Side-chain swaps in a minibinder against a Bacillales tetratricopeptide repeat protein

The target was the tetratrico peptide repeat group 5 domain-containing protein from Bacillales, possibly a single domain of it.

Target sequence: MQKKFVDLAMKGLNMLDNHEQSYLLYQKGLLEFEKNEFQNALNCFIKSNQLSEHSRTYARIYECLLKLGKELEAKPYIKTAYTQNPKQDKVAIQYAESLILEGKSELAIDIIEKILRRNKTYNPARKLLEQIRYEIT

Starting binder sequence: MKLKLTEEEIMKSKGAIIFLVLMAEAIKDNDKSKAEKVIKNYYKDHGKEKGGEEIIEYAEEIIKEI

Folding the sequences together gives this model.
Amino acid sequence: MQKKFVDLAMKGLNMLDNHEQSYLLYQKGLLEFEKNEFQNALNCFIKSNQLSEHSRTYARIYECLLKLGKELEAKPYIKTAYTQNPKQDKVAIQYAESLILEGKSELAIDIIEKILRRNKTYNPARKLLEQIRYEIT
Amino acid sequence: MKLKLTEEEIMKSKGAIIFLVLMAEAIKDNDKSKAEKVIKNYYKDHGKEKGGEEIIEYAEEIIKEI
Repeated sequence: MQKKFVDLAMKGLNMLDNHEQSYLLYQKGLLEFEKNEFQNALNCFIKSNQLSEHSRTYARIYECLLKLGKELEAKPYIKTAYTQNPKQDKVAIQYAESLILEGKSELAIDIIEKILRRNKTYNPARKLLEQIRYEIT
Repeated sequence: MKLKLTEEEIMKSKGAIIFLVLMAEAIKDNDKSKAEKVIKNYYKDHGKEKGGEEIIEYAEEIIKEI
């Protein structure tokens, strides 16, 4: 049973275009990330983005690099993700968090307020704003 | 269990192809937890599609060997 399954999968793999192979690699990256295999996940997401570039994949690269303790290397990836899709609330929060770590809390507040104008009850944005206000008091 | 779906029918679905590839990798790794996650994700996205339940059942039989 396993050999026939694998043979079918390999045949199907040869039929995928670049966009579909990119999505496959993205899904592989998510599986590795869930297993806490952050270097393996990072490699998958980088390859995925080389085949078909996506804002969500840049955000995943950022997350992997943070888990690997590479905060300075991670920063440009979340900036790129935000620039490509600034209305995606999760990505916008991630970029705001990176700005706070950089000591740029005023820029982070601007982003958070844009999120709250779109969605007044978005809890991650409200919590982050409270955190910034507490720390500067 | 034998698949009633033909190879040609399966290859018309890109979702099924991606599922098969991810499952094949879990099988090669002997990683039952990964295989179960791949099945769960496919069921969530494709479980109601034509042939989706049959493909899932086939995969579930295979992970019994892991």

All structures and binding changes described here came from computer prediction, not from laboratory measurement.

The first variant carried V38E and was predicted to bind more weakly than the starting binder. V38, in the binder's third helix, had rested against target L31, whereas the glutamate found no steady partner. Nearby, binder K37 lost its packing against target L31 and E34, although binder K34 moved against that leucine. A charged group was probably a poor substitute for valine beside a nonpolar side chain. The starting binder remained the parent sequence.

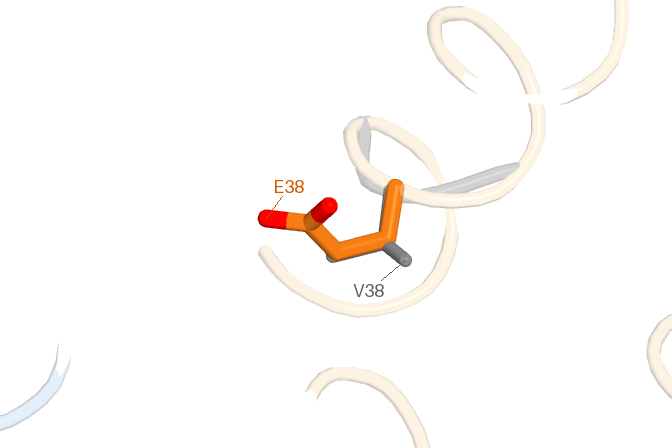
V38E is shown with the old binder laid onto the new pose and no target residue near enough to draw; in all close-ups, old side chains are gray, new ones orange and target residues blue. Throughout, dashed lines are the polar contacts of just the one model drawn; the text counts only contacts that most of the models share.

With F19H and E25D, both in the second helix, the modelled interface deteriorated. Position 19 had no steady contact with the target before or after. E25 had both lain against target K28 and formed a salt bridge with it, and aspartate, one methylene shorter, kept only the salt bridge. The lost packing may have mattered, but the histidine could also have contributed.

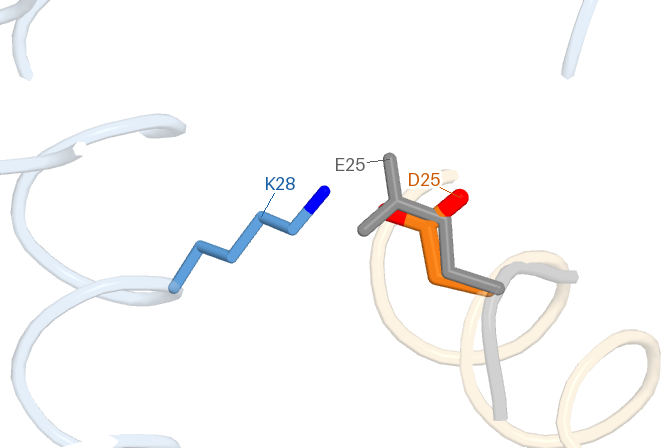
E25D is shown with target K28.

Combining F19K, I62L and E65R left predicted binding essentially unchanged. Position 19 again stayed clear of the target. In the fourth helix, L62 kept the isoleucine's contacts with target M1 and F5 and added target Q2, while R65 settled against target M1, which the glutamate had only grazed. The added contacts brought no net benefit, and the swaps were not kept.

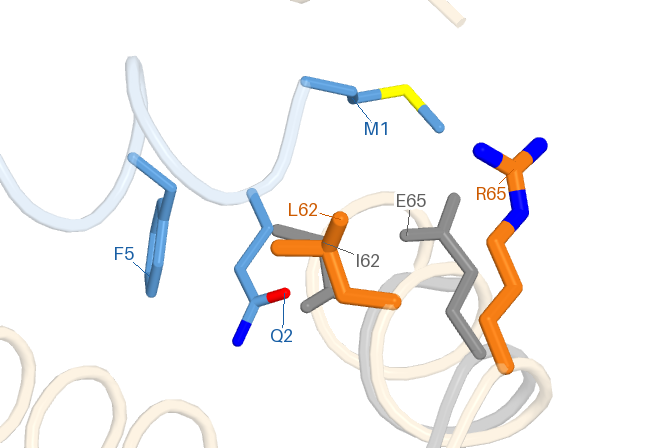
I62L and E65R are shown with target M1, Q2 and F5.

The pair M1L and M11S was predicted to destabilize the complex greatly. The binder's first residue only brushed the target in either form. Binder M11, in the first helix, had stretched across target L8, G12 and M15, and serine retained only M15. Glycine leaves room on a helix surface for a partner's side chain, and the small, polar serine probably left that space unfilled.

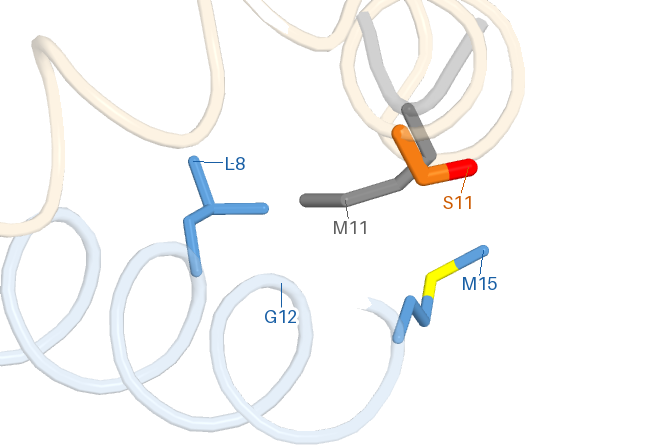
M11S is shown with target L8, G12 and M15.

The single swap I62V was predicted to strengthen binding. Valine preserved the contacts with target M1 and F5 and added target Q2, against which binder E65 now lay as well. Removing one carbon may have let the fourth helix sit more snugly. Leucine had reached the same target residues in a variant with no net gain, so shape probably mattered more than the added contact itself. This variant became the parent sequence.

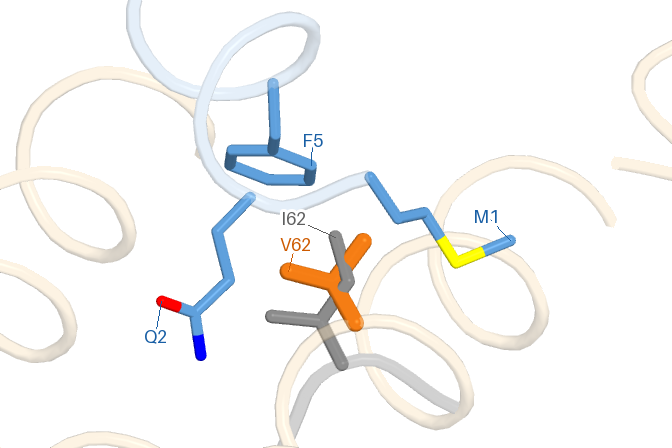
I62V is shown with target M1, Q2 and F5.

Predicted binding diminished sharply with L22F and I27L, both in the second helix. L22 had touched target L24, Q27 and K28, and the phenylalanine exchanged that lysine for target Y23. L27 kept the isoleucine's partners, target Q2 and F5. In the third helix, binder K37 lost its salt bridge and packing with target E34, and binder V38 parted from target L31. The bulky ring may have disturbed the seating of that helix, though neither swap was tested alone.

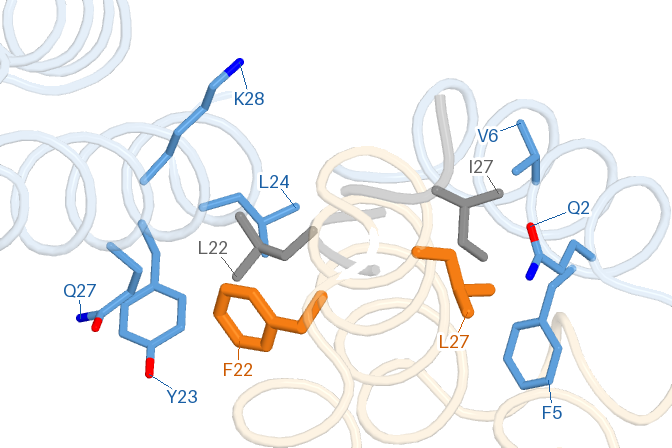
L22F and I27L are shown with target Q2, F5, V6, Y23, L24, Q27 and K28.

A variant with I18V and M23F was predicted to bind much more weakly. Both positions kept their partners, target Y23 and L24 for residue 18 and target F5 for residue 23, but binder I27 lost touch with F5. These contacts explained little of so large a change. One possibility was that a rigid ring crowded target F5 where the flexible methionine had adapted to it.

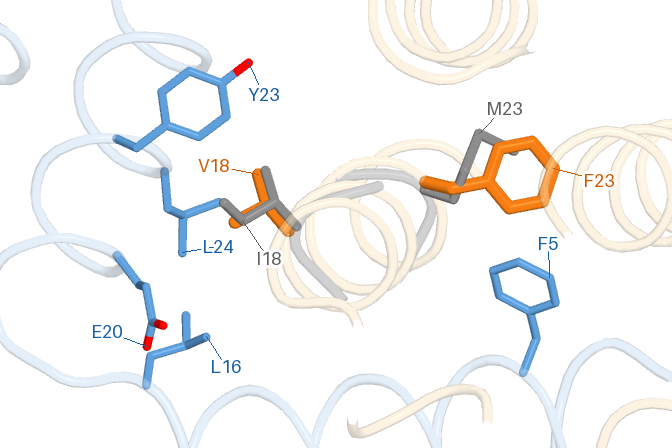
I18V and M23F are shown with target F5, L16, E20, Y23 and L24.

A24S together with K37A was predicted to weaken binding severely. Serine still met target V6, but brought a hydroxyl to a nonpolar contact. K37 had lain along target L31 and E34 and formed a salt bridge with the glutamate, while alanine scarcely reached either. Both the added polarity and the shortened side chain were plausible causes.

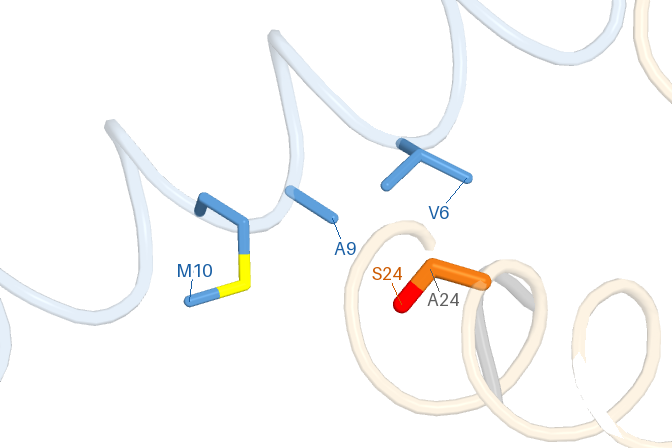
A24S is shown with target V6, A9 and M10.

The modelled interface deteriorated markedly with I27W and K28L. Tryptophan kept target Q2 but traded target F5 for V6, and binder position 28 went from grazing target V6 and M10 to having no steady contact. In the fourth helix, binder A59 lost target F5 and binder V62 lost target Q2, although binder E65 gained a hydrogen bond to Q2. The indole was probably too large for the cluster of side chains around target F5.

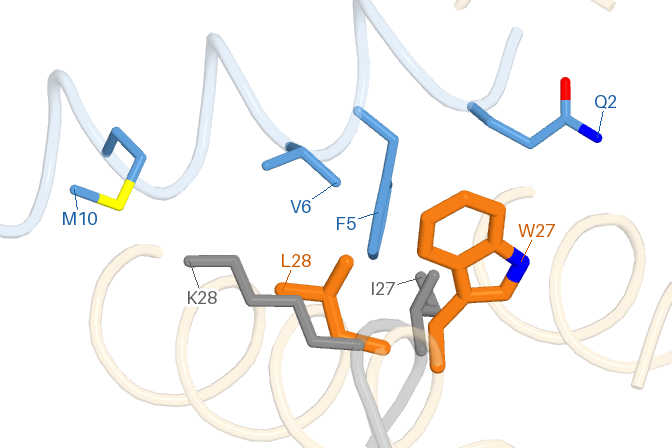
I27W and K28L are shown with target Q2, F5, V6 and M10.

On its own, K37L made no appreciable difference to predicted binding. Leucine gave up the salt bridge with target E34 but still lay against target L31 and E34, and elsewhere binder K14 gained a salt bridge with target E20. The charge at position 37 therefore seemed dispensable as long as an aliphatic side chain covered this patch. The parent sequence stayed as it was.

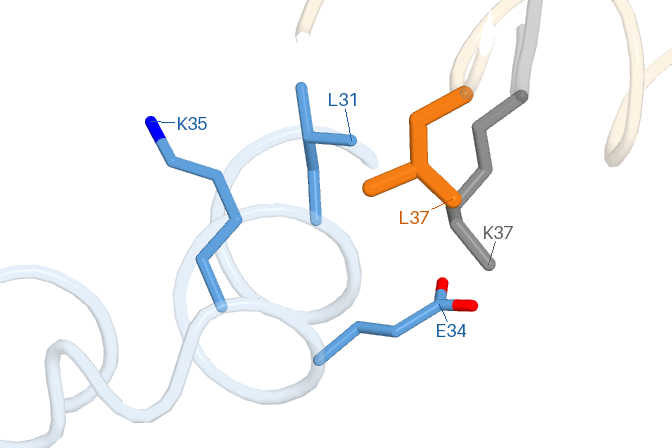
K37L is shown with target L31, E34 and K35.

The triple swap M23S, K28F and Y58I was predicted to destabilize the complex substantially. Binder M23 and Y58 had both touched target F5, and neither replacement held any steady contact. The binder shifted on the target, with its new F28 lying against target Q27 and K28. Loss of the packing around target F5 probably loosened the original pose, though the added ring might also have favored the new one.

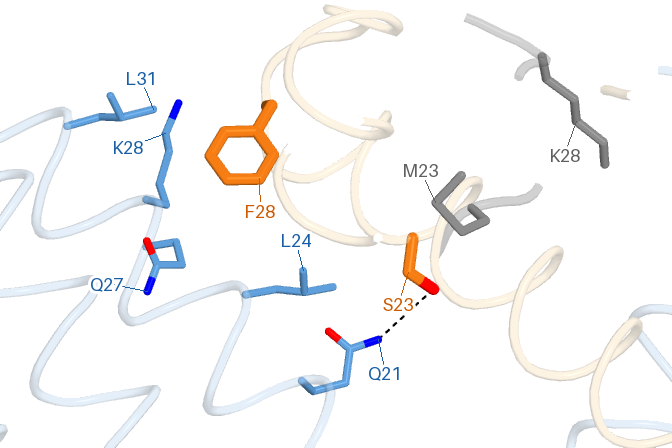
K28F and M23S are shown with target Q21, L24, Q27, K28 and L31, the old binder laid onto the new pose.

I17M and K37H together were predicted to diminish binding greatly. In the second helix, methionine kept the isoleucine's contacts with target G12 and L16 and added target M15. Histidine lost the salt bridge and made only glancing contact with target L31 and E34. Since leucine had managed without the salt bridge, the lost packing was the likelier liability at position 37, although a cost from the methionine could not be excluded.

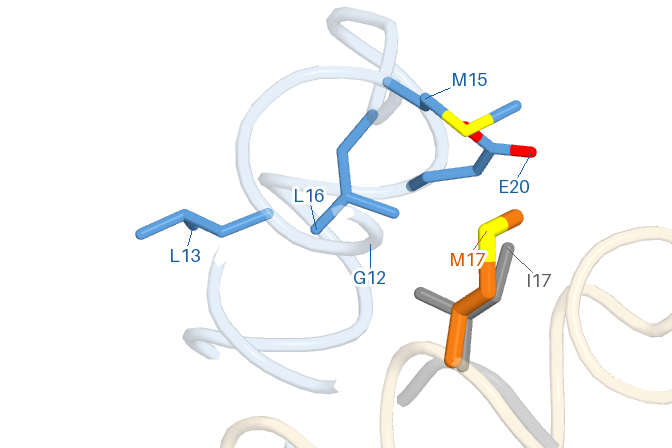
I17M is shown with target G12, L13, M15, L16 and E20.

With E7A, Y58S and E61P, the binder was predicted to bind far more weakly. In the first helix, E7 had touched target L8 and K11 and formed a salt bridge with the lysine, while alanine merely skimmed L8. S58 all but lost target F5. P61 gained contact with target M1, but proline lacks the backbone amide hydrogen that a helix needs and may have strained the fourth helix. Any of these swaps could have contributed.

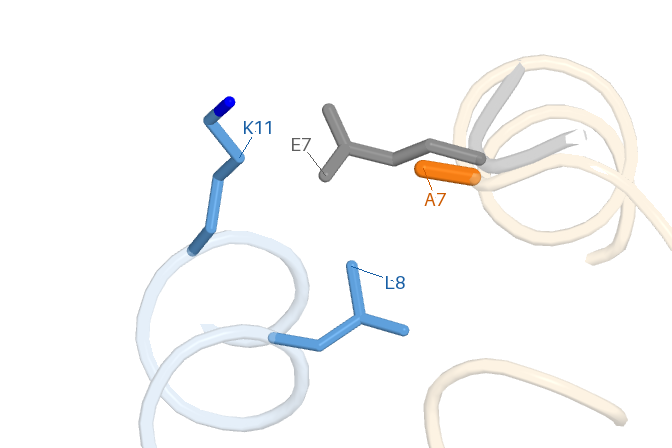
E7A is shown with target L8 and K11.

K34T, K37L and N41R, all in the third helix, were predicted to boost binding. Binder K34 and N41 had hardly engaged the target. Now T34 formed a hydrogen bond with target K35, L37 lay against target L31, E34 and K35, and R41 formed a salt bridge with target E34. In effect, arginine took over the charge pairing from one helical turn away while leucine supplied the packing. Because K37L alone had been neutral, the gain presumably required at least one of the other swaps. This variant became the new parent sequence.

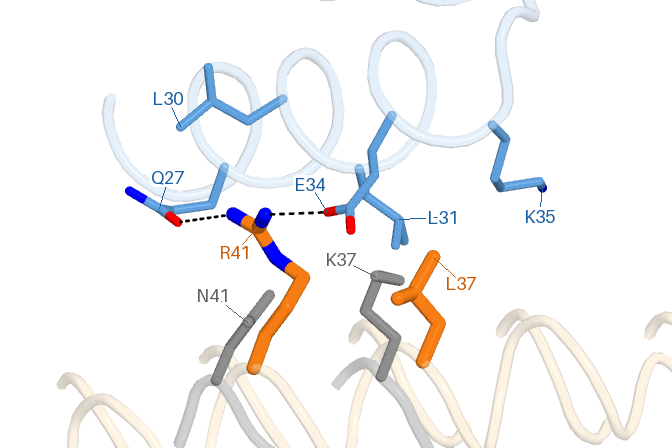
K37L and N41R are shown with target Q27, L30, L31, E34 and K35.

The lone swap I27M was predicted to weaken binding. Methionine held on to target F5 but lost target Q2, and a new salt bridge between binder D31 and target K35 did not compensate. Leucine and tryptophan had also appeared here in variants that fared worse, suggesting that the compact, beta-branched shape of isoleucine suited the site.

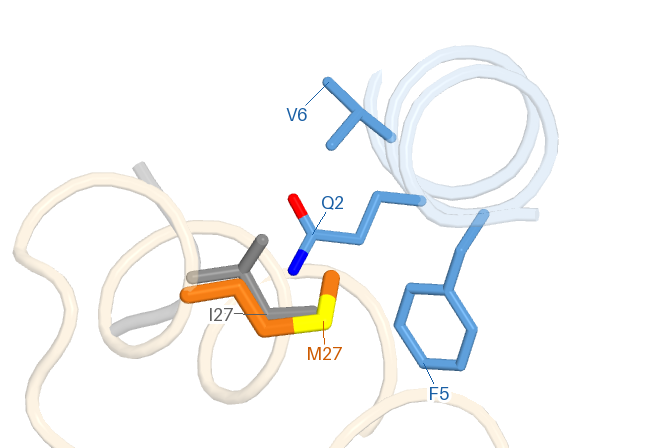
I27M is shown with target Q2, F5 and V6.

The modelled interface neither improved nor deteriorated appreciably with M11I and D31E. Isoleucine covered target L8, G12 and M15, as methionine had, and also touched target K11. In a binder loop, the longer E31 formed a salt bridge with target K35, but binder E7 lost its own with target K11. Position 11 apparently accepted another sizeable nonpolar residue. Neither swap was carried forward.

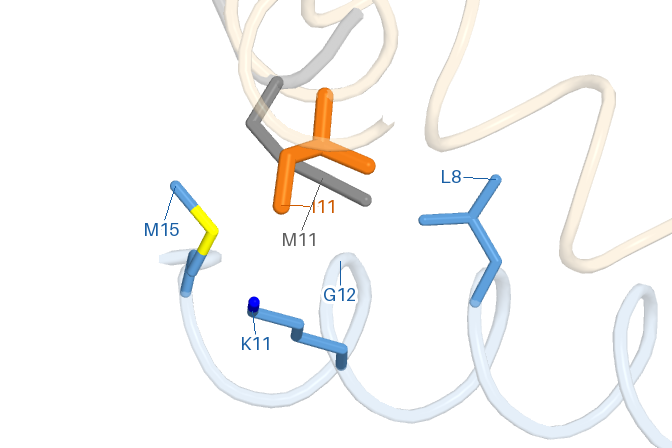
M11I is shown with target L8, K11, G12 and M15.

A variant bearing I18T and I55L was predicted to bind more tightly. Threonine kept the isoleucine's contacts with target Y23, L24 and Q27, and position 55, in the fourth helix, had no steady target contact in either form. Binder K14 gained target Y23 while losing its salt bridge with target E20, and binder L22 moved from target L24 to Q27. A hydroxyl may have suited the partly polar surroundings of position 18, or L55 may have adjusted the binder's own fold, but the contacts did not settle the matter. Both swaps were kept.

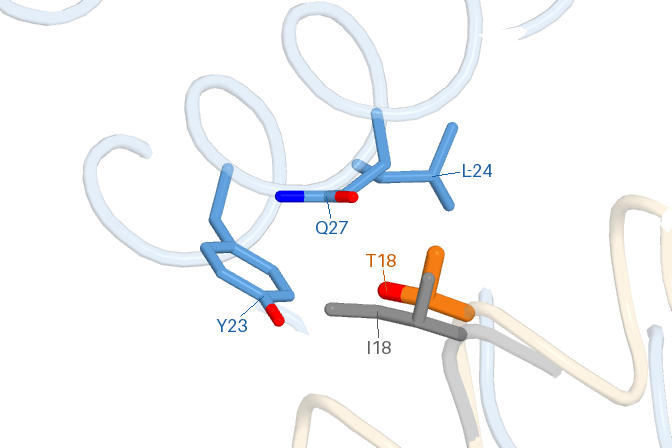
I18T is shown with target Y23, L24 and Q27.

That variant was the best overall. It carried I18T, K34T, K37L, N41R, I55L and I62V, had a confidently modelled interface, and was predicted to bind much more tightly than the starting binder.

Final binder sequence: MKLKLTEEEIMKSKGAITFLVLMAEAIKDNDKSTAELVIKRYYKDHGKEKGGEELIEYAEEVIKEI

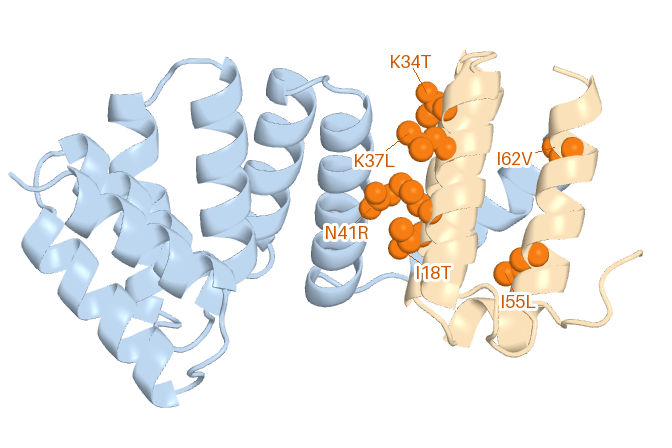
The final complex is shown with the target pale blue, the binder pale orange and the side chains that differ from the start as orange spheres.

Overall, the predictions favored close nonpolar packing around target F5, supplied by binder L20, M23, I27, Y58, A59 and V62. Isoleucine was preferred at 27 and valine at 62. Along the same target helix, the better designs had methionine or isoleucine at binder position 11 and isoleucine at 17, both over target G12, and alanine at 24 against target V6. Binder L20 and V21 also lay against this helix but were never varied.

Around target L31, the predictions favored valine at binder position 38 and leucine or lysine at 37, with the best result when L37 was flanked by T34 and R41 to engage target K35 and E34. Binder E7 and E25 provided charge partners for target K11 and K28, and threonine was accommodated at 18 beside target Y23 and Q27.

The predictions disfavored a negative charge at binder position 38 and methionine at 27. Less certainly, since those swaps came in groups, they argued against aromatic rings at 22, 23, 27 and 37, short side chains at 7, 11, 23, 25, 37 and 58, and proline in the fourth helix. Extra contacts or salt bridges did not by themselves ensure tighter predicted binding, and the variants that improved all kept the packing around target F5 and L31.